Reading a nanobody interface, mutant by mutant

The target is a bacterial Tachylectin 2 domain-containing protein, possibly just one domain of it, and the binder is a nanobody. All structures and outcomes here come from a prediction model rather than measurement, and real binding may differ.

Target sequence: MSWDVHFINGYSRRVQVAIAFKENGCSQYGRPWGTRGWWVINPGGEVYVLDTNNRYFYYYAEATDGSRLWASPEGPFVPVLQAAFDSCIDIGSTAARNVGMRQRDLEVNNRWRLV

Starting nanobody: QVQLVESGGGLAKPGGSLRLSCVATGTLSNIYYMGWYRQAPGKDRELVAEIFRSGYTDYADSVKGRFTISRDDAKNAVYLQMSDLKSEDTAVYYCNIPELPSRYVLGDPDTYWGQGTRVTVSS

Predicted structure:
Amino acid sequence: MSWDVHFINGYSRRVQVAIAFKENGCSQYGRPWGTRGWWVINPGGEVYVLDTNNRYFYYYAEATDGSRLWASPEGPFVPVLQAAFDSCIDIGSTAARNVGMRQRDLEVNNRWRLV
Amino acid sequence: QVQLVESGGGLAKPGGSLRLSCVATGTLSNIYYMGWYRQAPGKDRELVAEIFRSGYTDYADSVKGRFTISRDDAKNAVYLQMSDLKSEDTAVYYCNIPELPSRYVLGDPDTYWGQGTRVTVSS
Repeated sequence: MSWDVHFINGYSRRVQVAIAFKENGCSQYGRPWGTRGWWVINPGGEVYVLDTNNRYFYYYAEATDGSRLWASPEGPFVPVLQAAFDSCIDIGSTAARNVGMRQRDLEVNNRWRLV
Repeated sequence: QVQLVESGGGLAKPGGSLRLSCVATGTLSNIYYMGWYRQAPGKDRELVAEIFRSGYTDYADSVKGRFTISRDDAKNAVYLQMSDLKSEDTAVYYCNIPELPSRYVLGDPDTYWGQGTRVTVSS
């Protein structure tokens, strides 16, 4: 079974989204998890971010003006870059910052609205 | 074996209140957040509210200001106080407690769901 994963910006400001997702090719560096960002979503917009057969994925989002965060204060913590990126969790970068990501269950829904 | 048991559902009139409870049996570790979901007939299951160990809460727009989530870590329990109920709140309500390997490690969680408790709001 596979899912096409979407985010919908239900917030009043522009949002950017980063994800962590199961990626077996990343096993060569350690854990089989990829990282990707950023999708920029204007208010009312919708973006496709991922095709996956893994039931679970993770995301982090922030309003580009700093007014709102969609994060997990408890982790798991995932490295992200200021610029667009497409990497693996265990590829190191001195430019990365760690953000706490929210876990989502794709058996519940494959479209997730940010409010 | 972990089992989640929801309770507190039932019939309510518009404007009424219900309090849902979800209690885990067994031992859970690395619980970072707990959540309530609901599914109305013919609709997708939706996130209603979630609460993190820190006490931070988040709500669906449709319930913000009317519903309050809370947790009791000593009992491995999560609660949903529902007030000012509306007909669109009619659904089966499920609690969810994902268990992750570590706050520092990505992974597929051991996810626990209850059987659900039905809430019906009718005039």

Numbering is sequential along each chain and follows no antibody scheme. In the starting model, the binder's CDR2 loop sets E50 and D58 against target arginines, while binder Y32, F52 and S54 meet the target's S72–E74 loop. In CDR3, binder L106 lies among target A20, W33, Y58, P76, V78 and I89, and binder D108 pairs with target K22. The framework leans on target V108 and V115. Each mutant is made from and compared with the reference, the best design so far. Substitutions always name binder residues.

Binder D58, in CDR2, forms salt bridges with target R68 and R102. Is D58V expected to keep, gain or lose binding?

Prediction: It is likely to lose a great deal, and the model can no longer place the binder reliably. Valine probably leaves the arginines without the negative charge that balances them.

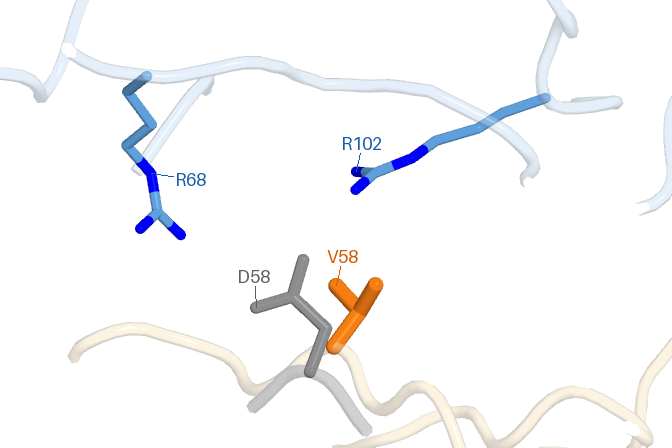
D58V beside target R68 and R102, with the old side chain gray, the new one orange and target residues blue. Only one of the repeated predictions is pictured each time, with dashes for its possible hydrogen bonds; the description keeps to bonds found in a majority of the models.

Binder Y32 in CDR1 rests against target E74, and binder F52 in CDR2 covers target S72, P73 and E74. Is the binder improved by Y32Q+F52Y?

Prediction: It appears so, and both substitutions enter the reference. Q32 hydrogen-bonds to target S72 and the backbone of G75, M101 and Q103. Y52 keeps the ring contacts and adds a hydrogen bond to target R102, though binder D108 loses its salt bridge. The added polar contacts plausibly help, but neither substitution can be credited alone.

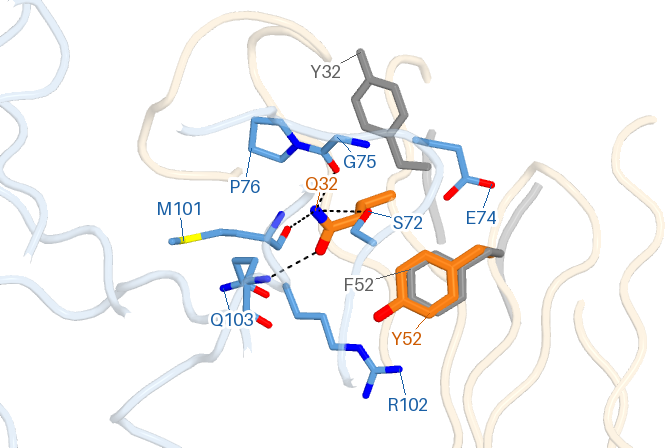
Y32Q+F52Y among target S72, E74, G75, M101, R102 and Q103.

Binder S54 in CDR2 hydrogen-bonds through its backbone to target E74. Assuming S54L is introduced, is binding predicted to drop?

Prediction: No, it stays about level, and the reference is unchanged. Leucine makes no lasting contact with the target, which suggests that the serine's bond contributes little.

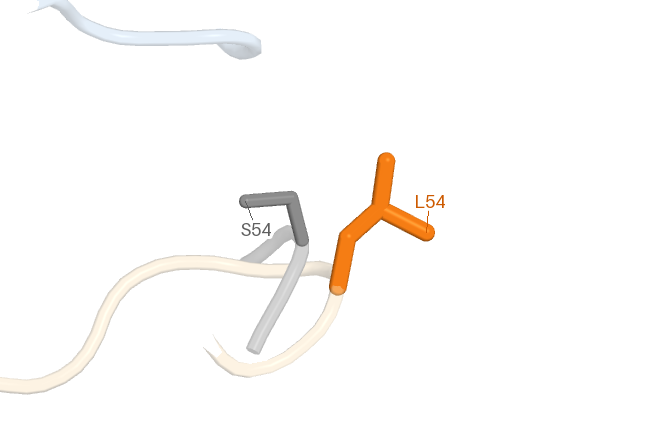
S54L, with the old binder laid onto the new pose and no target residue near enough to draw.

In CDR3, binder D108 hydrogen-bonds to target N54 and lies against target Y56. Does D108S keep, gain or lose binding?

Prediction: A heavy loss is likely, with no dependable pose. Serine may be too short to preserve these contacts, and it removes a negative charge near target K22.

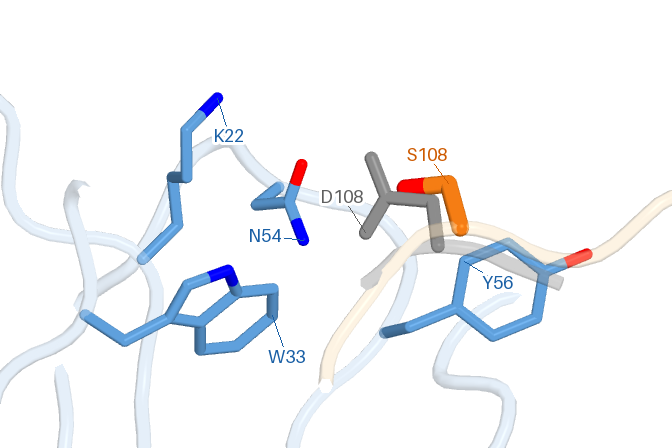
D108S with target K22, W33, N54 and Y56.

Binder D58 pairs with target R68 and R102, while binder D108 meets target N54 and Y56. Does D58Q+D108K make a better binder?

Prediction: It appears not; binding worsens sharply and the placement becomes uncertain. Glutamine cannot form salt bridges, and lysine brings positive charge toward target K22. Either could be enough.

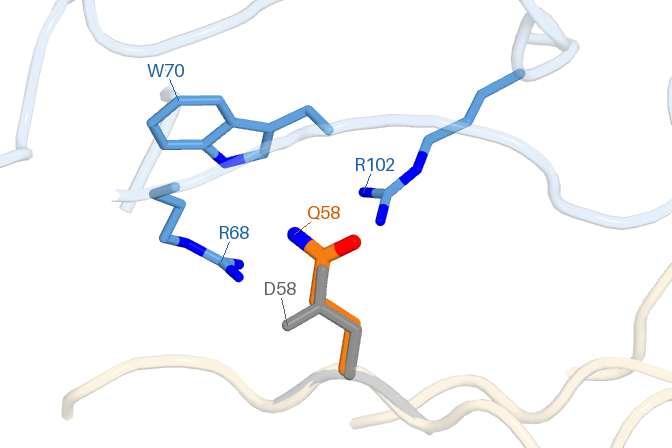
D58Q near target R68, W70 and R102, with the mutant laid onto the earlier pose.

Binder L100 in CDR3 sits against target Y58 and Q103. Would L100R be expected to weaken binding?

Prediction: Yes, severely, and the model settles on no pose. A long, charged side chain probably fits poorly where leucine offers a compact nonpolar surface to the tyrosine.

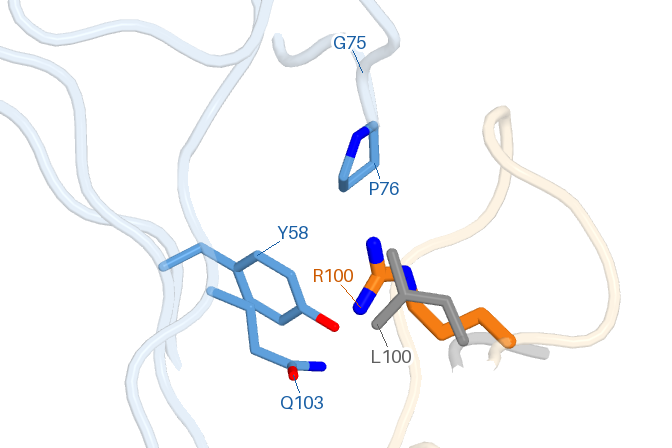
L100R among target Y58, G75, P76 and Q103.

Binder Y52 covers target S72–E74 and hydrogen-bonds to target R102; binder Y56, also in CDR2, only grazes target R68, L69 and R102. Is binding kept, gained or lost with Y52Q+Y56S?

Prediction: Much is likely lost, leaving no trustworthy pose. Both rings disappear together. Y52 is the stronger suspect because it makes the closer contacts, but this pair cannot settle the matter.

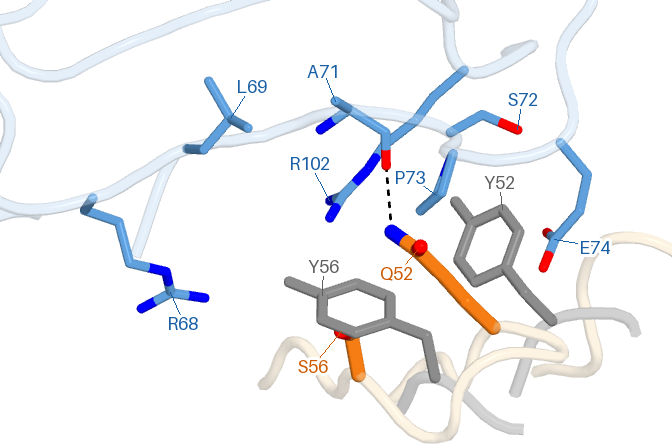
Y52Q+Y56S beside target R68, L69, S72, P73, E74 and R102.

Binder Q32 hydrogen-bonds to target S72 and nearby backbone, and binder R103 in CDR3 skims target E74–F77. Is Q32Y+R103K an improvement?

Prediction: It appears not; binding worsens. The restored tyrosine only brushes target E74 and G75, while lysine stays as marginal as arginine. Binder Y56 replaces Y52 in hydrogen-bonding to target R102. Losing the glutamine's bonds is the likelier cause, though it is not isolated.

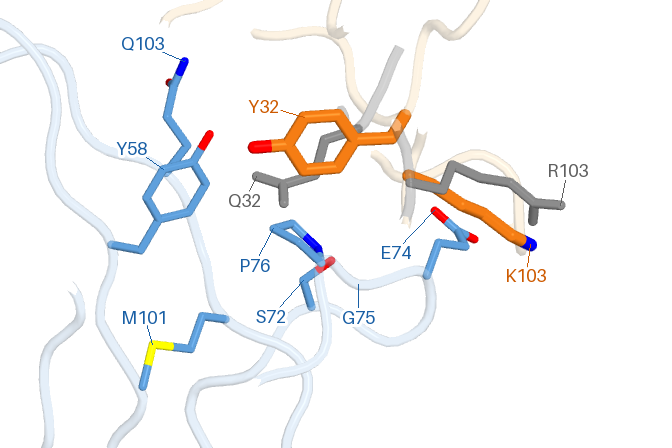
Q32Y+R103K near target S72, E74, G75, P76, M101 and Q103.

Binder R103 makes only glancing contact with target E74–F77. If R103G alone is introduced, is binding predicted to fall?

Prediction: No, it rises, and R103G joins the reference. Glycine makes no persistent contact, but neighboring binder Y104 now reaches target E74. Shedding a bulky, little-used side chain may let CDR3 settle more comfortably.

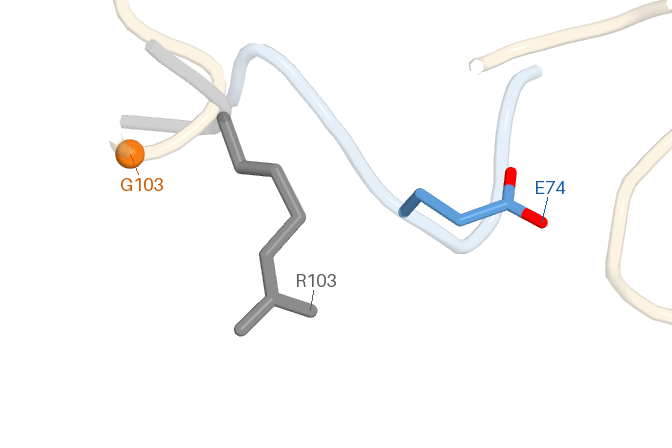
R103G beside target E74.

Binder Y33 in CDR1 hydrogen-bonds to target Q103, including its backbone, and binder Y52 touches target S72 and bonds to R102. Should Y33T+Y52R keep, gain or lose binding?

Prediction: A large loss is likely, and the binder's position is unresolved. Arginine at 52 would face target R102, so repulsion is plausible, although threonine may also cost the bonds to Q103.

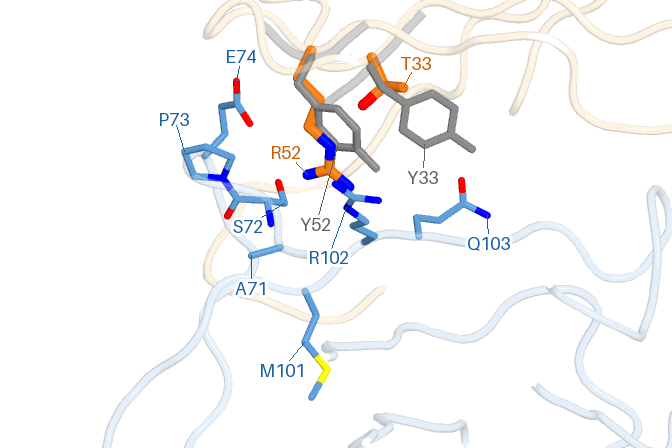
Y33T+Y52R near target S72, E74, R102 and Q103, with the mutant laid onto the earlier pose.

Binder Y52 lies against target S72 and R102, while binder L106 occupies the nonpolar pocket around target W33, Y58, P76 and I89. Is the binder improved by Y52N+L106Y?

Prediction: It appears not; binding is far weaker and no reliable pose emerges. Asparagine gives up the ring, and tyrosine may overfill the pocket. Their effects cannot be separated.

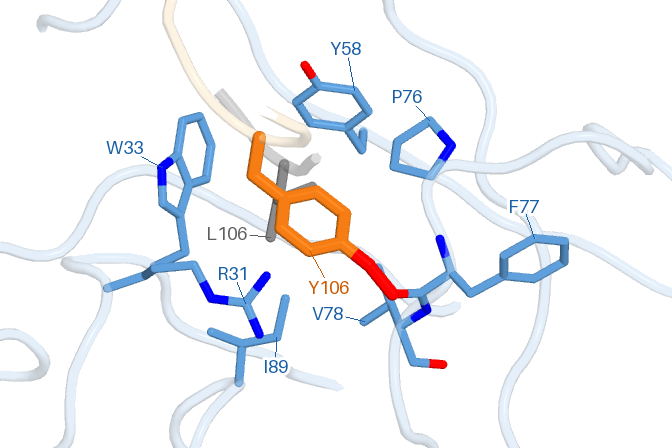
L106Y among target W33, Y58, P76, V78 and I89.

Binder S54 has a backbone bond to target E74, and binder P109 in CDR3 rests against target Y56 and Q103. Does S54V+P109W lower predicted binding?

Prediction: Yes, greatly. V54 touches target P73, W109 makes a backbone bond to target Q103, and binder D108 regains its salt bridge, but binder Q32 loses its bonds to target S72 and G75. Since position 54 tolerates leucine, suspicion falls on replacing the proline, whose ring may hold CDR3 in shape.

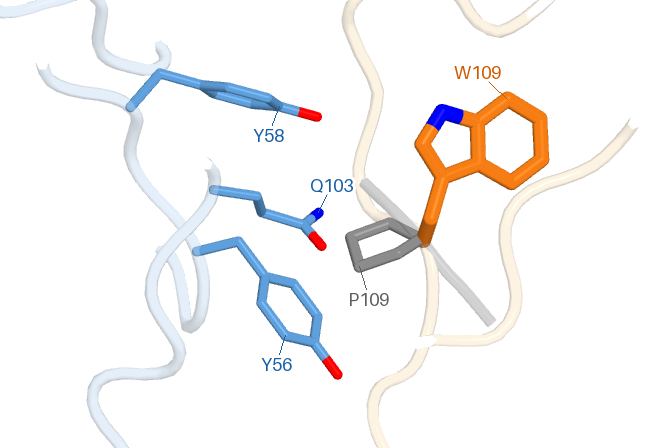
P109W with target Y56, Y58 and Q103.

Binder R53 in CDR2 lies against target E74 and bonds to it through the backbone; binder L106 fills the nonpolar pocket. Is R53G+L106R likely to keep, gain or lose binding?

Prediction: It is likely to lose heavily, with no convincing placement. Burying arginine's charge in a greasy pocket is the more obvious penalty, though glycine may contribute.

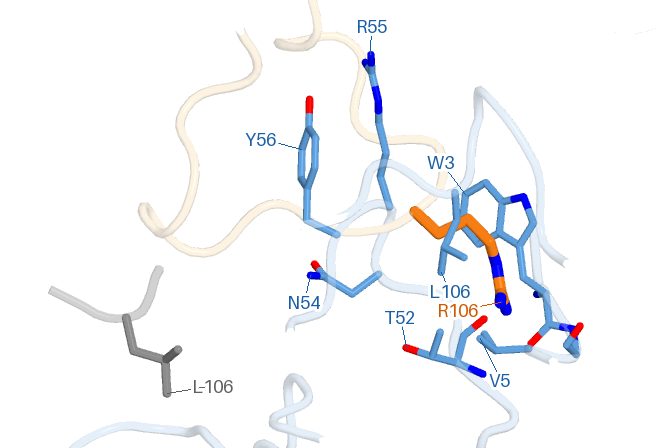
L106R near target W3, N54, R55 and Y56, with the mutant laid onto the earlier pose.

Binder R53 contacts target E74, and binder P109 contacts target Y56 and Q103. Does R53S+P109I improve the binder?

Prediction: It appears not; binding worsens greatly. Yet S53 keeps the E74 contacts and adds a hydrogen bond, I109 makes a backbone bond to target Y56, and binder D108 pairs with target K22. These contacts do not explain the loss, although the proline is again missing.

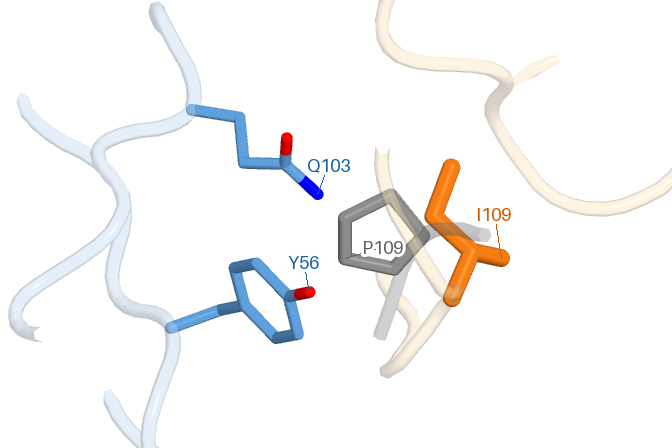
P109I beside target Y56 and Q103.

Binder Y33 hydrogen-bonds to target Q103, which binder P98 in CDR3 only brushes. With Y33T+P98V, is binding predicted to drop?

Prediction: No, it rises, and both substitutions are carried forward. T33 has no stable contact, but V98 settles against target Q103. Binder D108 regains target K22 and binder T111 bonds to target R55, while binder E50 loses its salt bridge to target R102. The pair may help reseat CDR3. Its tolerance of threonine also points toward Y52R as the trouble in Y33T+Y52R.

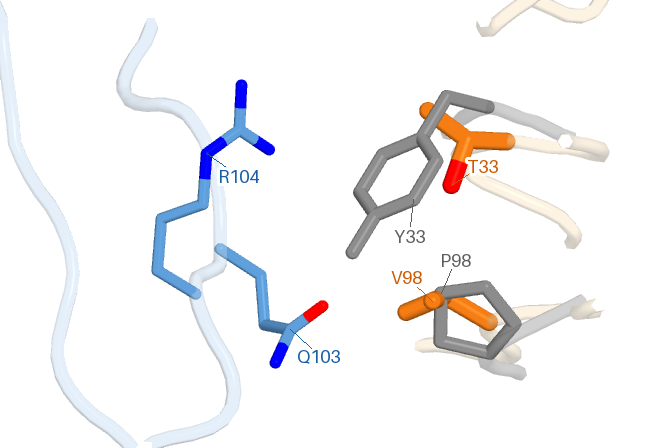
Y33T+P98V beside target Q103 and R104.

Binder G107 in CDR3 hydrogen-bonds through its backbone to target Y58. Is G107V expected to keep, gain or lose binding?

Prediction: A gain is likely, and G107V enters the reference. The backbone bond survives. Binder T33 now bonds to target Q103, and target E74 gains a salt bridge from binder R53 and a backbone bond from binder G103. Binder Y104 lets go of target E74, and binder L106 of target A20. Valine may stiffen the loop in a useful shape.

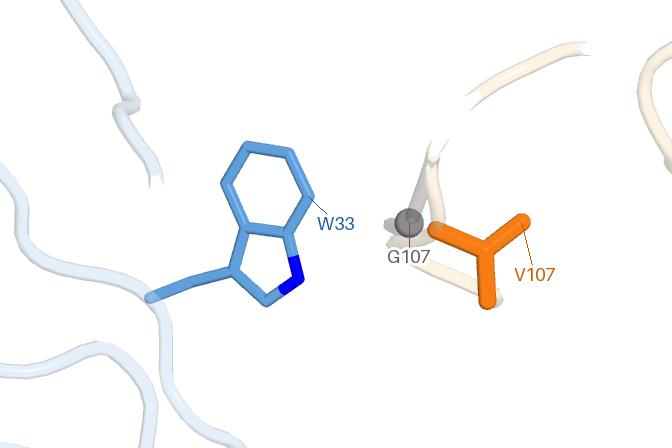
G107V next to target W33.

Binder R53 now forms a salt bridge with target E74, and binder T111 in CDR3 hydrogen-bonds to target R55 and Y56. Is the binder improved by R53G+T111Y?

Prediction: It appears not; little changes, and the reference stays. G53 retains just the backbone bond. Y111 lies against target Y56, Q103 and D105 and hydrogen-bonds to Q103. Gains and losses may cancel, or both positions may be permissive. Either way, L106R looks the likelier problem in R53G+L106R.

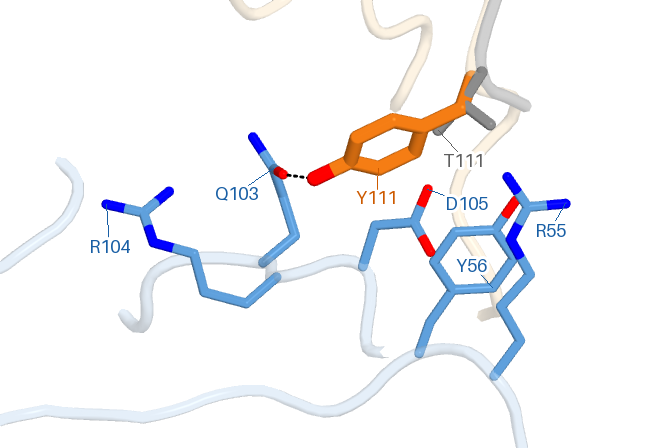
T111Y among target R55, Y56, Q103, R104 and D105.

Binder S54 still makes its backbone bond to target E74. Would S54K reduce predicted binding?

Prediction: No, it stays about level, and the reference stands. Lysine keeps the backbone bond but forms no salt bridge with the glutamate, suggesting that this side chain matters little.

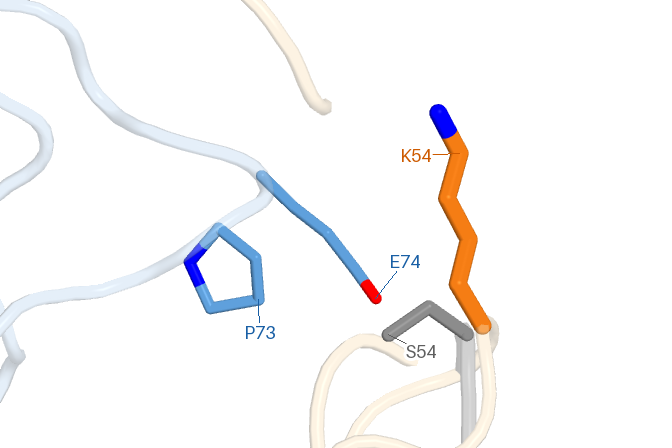
S54K near target P73 and E74.

Binder D58 pairs with target R68 and R102, and binder P109 rests on target Y56. Does D58N+P109V keep, gain or lose binding?

Prediction: A large loss is likely. N58 merely skims target R102 and R104. V109 makes a backbone bond to target Y56 and touches Q103, but binder T33 and V98 lose target Q103, and binder L100 loses target Y58. The missing charge and the missing proline are both plausible causes.

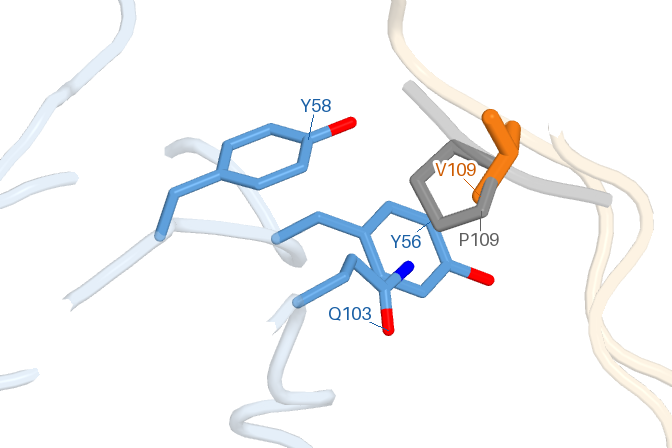
P109V beside target Y56, Y58 and Q103.

The best design overall carries Y32Q+Y33T+F52Y+P98V+R103G+G107V. It is predicted to bind far better than the start, and its interface is modelled with confidence.

Final nanobody: QVQLVESGGGLAKPGGSLRLSCVATGTLSNIQTMGWYRQAPGKDRELVAEIYRSGYTDYADSVKGRFTISRDDAKNAVYLQMSDLKSEDTAVYYCNIVELPSGYVLVDPDTYWGQGTRVTVSS

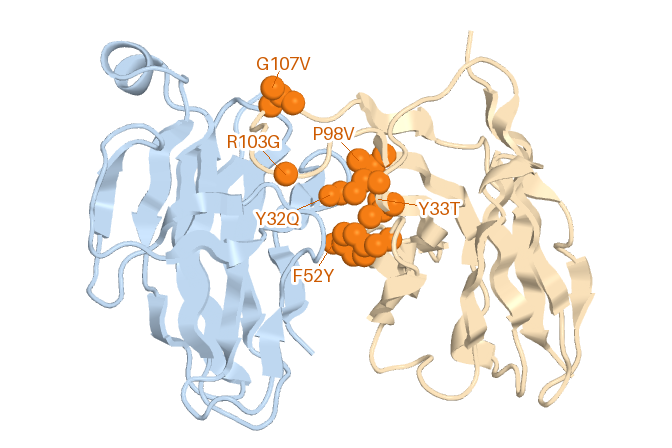
The whole final complex, with the target pale blue, the binder pale orange and side chains that differ from the start as orange spheres.

The predictions favor a binder that meets this target's positive charges with acids: D58 for target R68 and R102, D108 near target K22 and N54, and the unaltered E50 for target R104. They favor compact nonpolar side chains in CDR3, with L100 against target Y58, L106 in the pocket around target W33, and valine at 107. Along the target's S72–G75 loop, they favor glutamine at binder 32, tyrosine at 52 and glycine at 103. Binder T33 and V98 are favored as a pair beside target Q103, and position 54 tolerates quite different side chains.

They disfavor removing the acid at binder 58 or 108, or putting arginine at 100. Every mutant that replaces binder Y52, L106 or P109 also has much weaker predicted binding. Each of those carries a second substitution, so the case is less direct, but it favors keeping the ring at 52, the leucine at 106 and the proline at 109.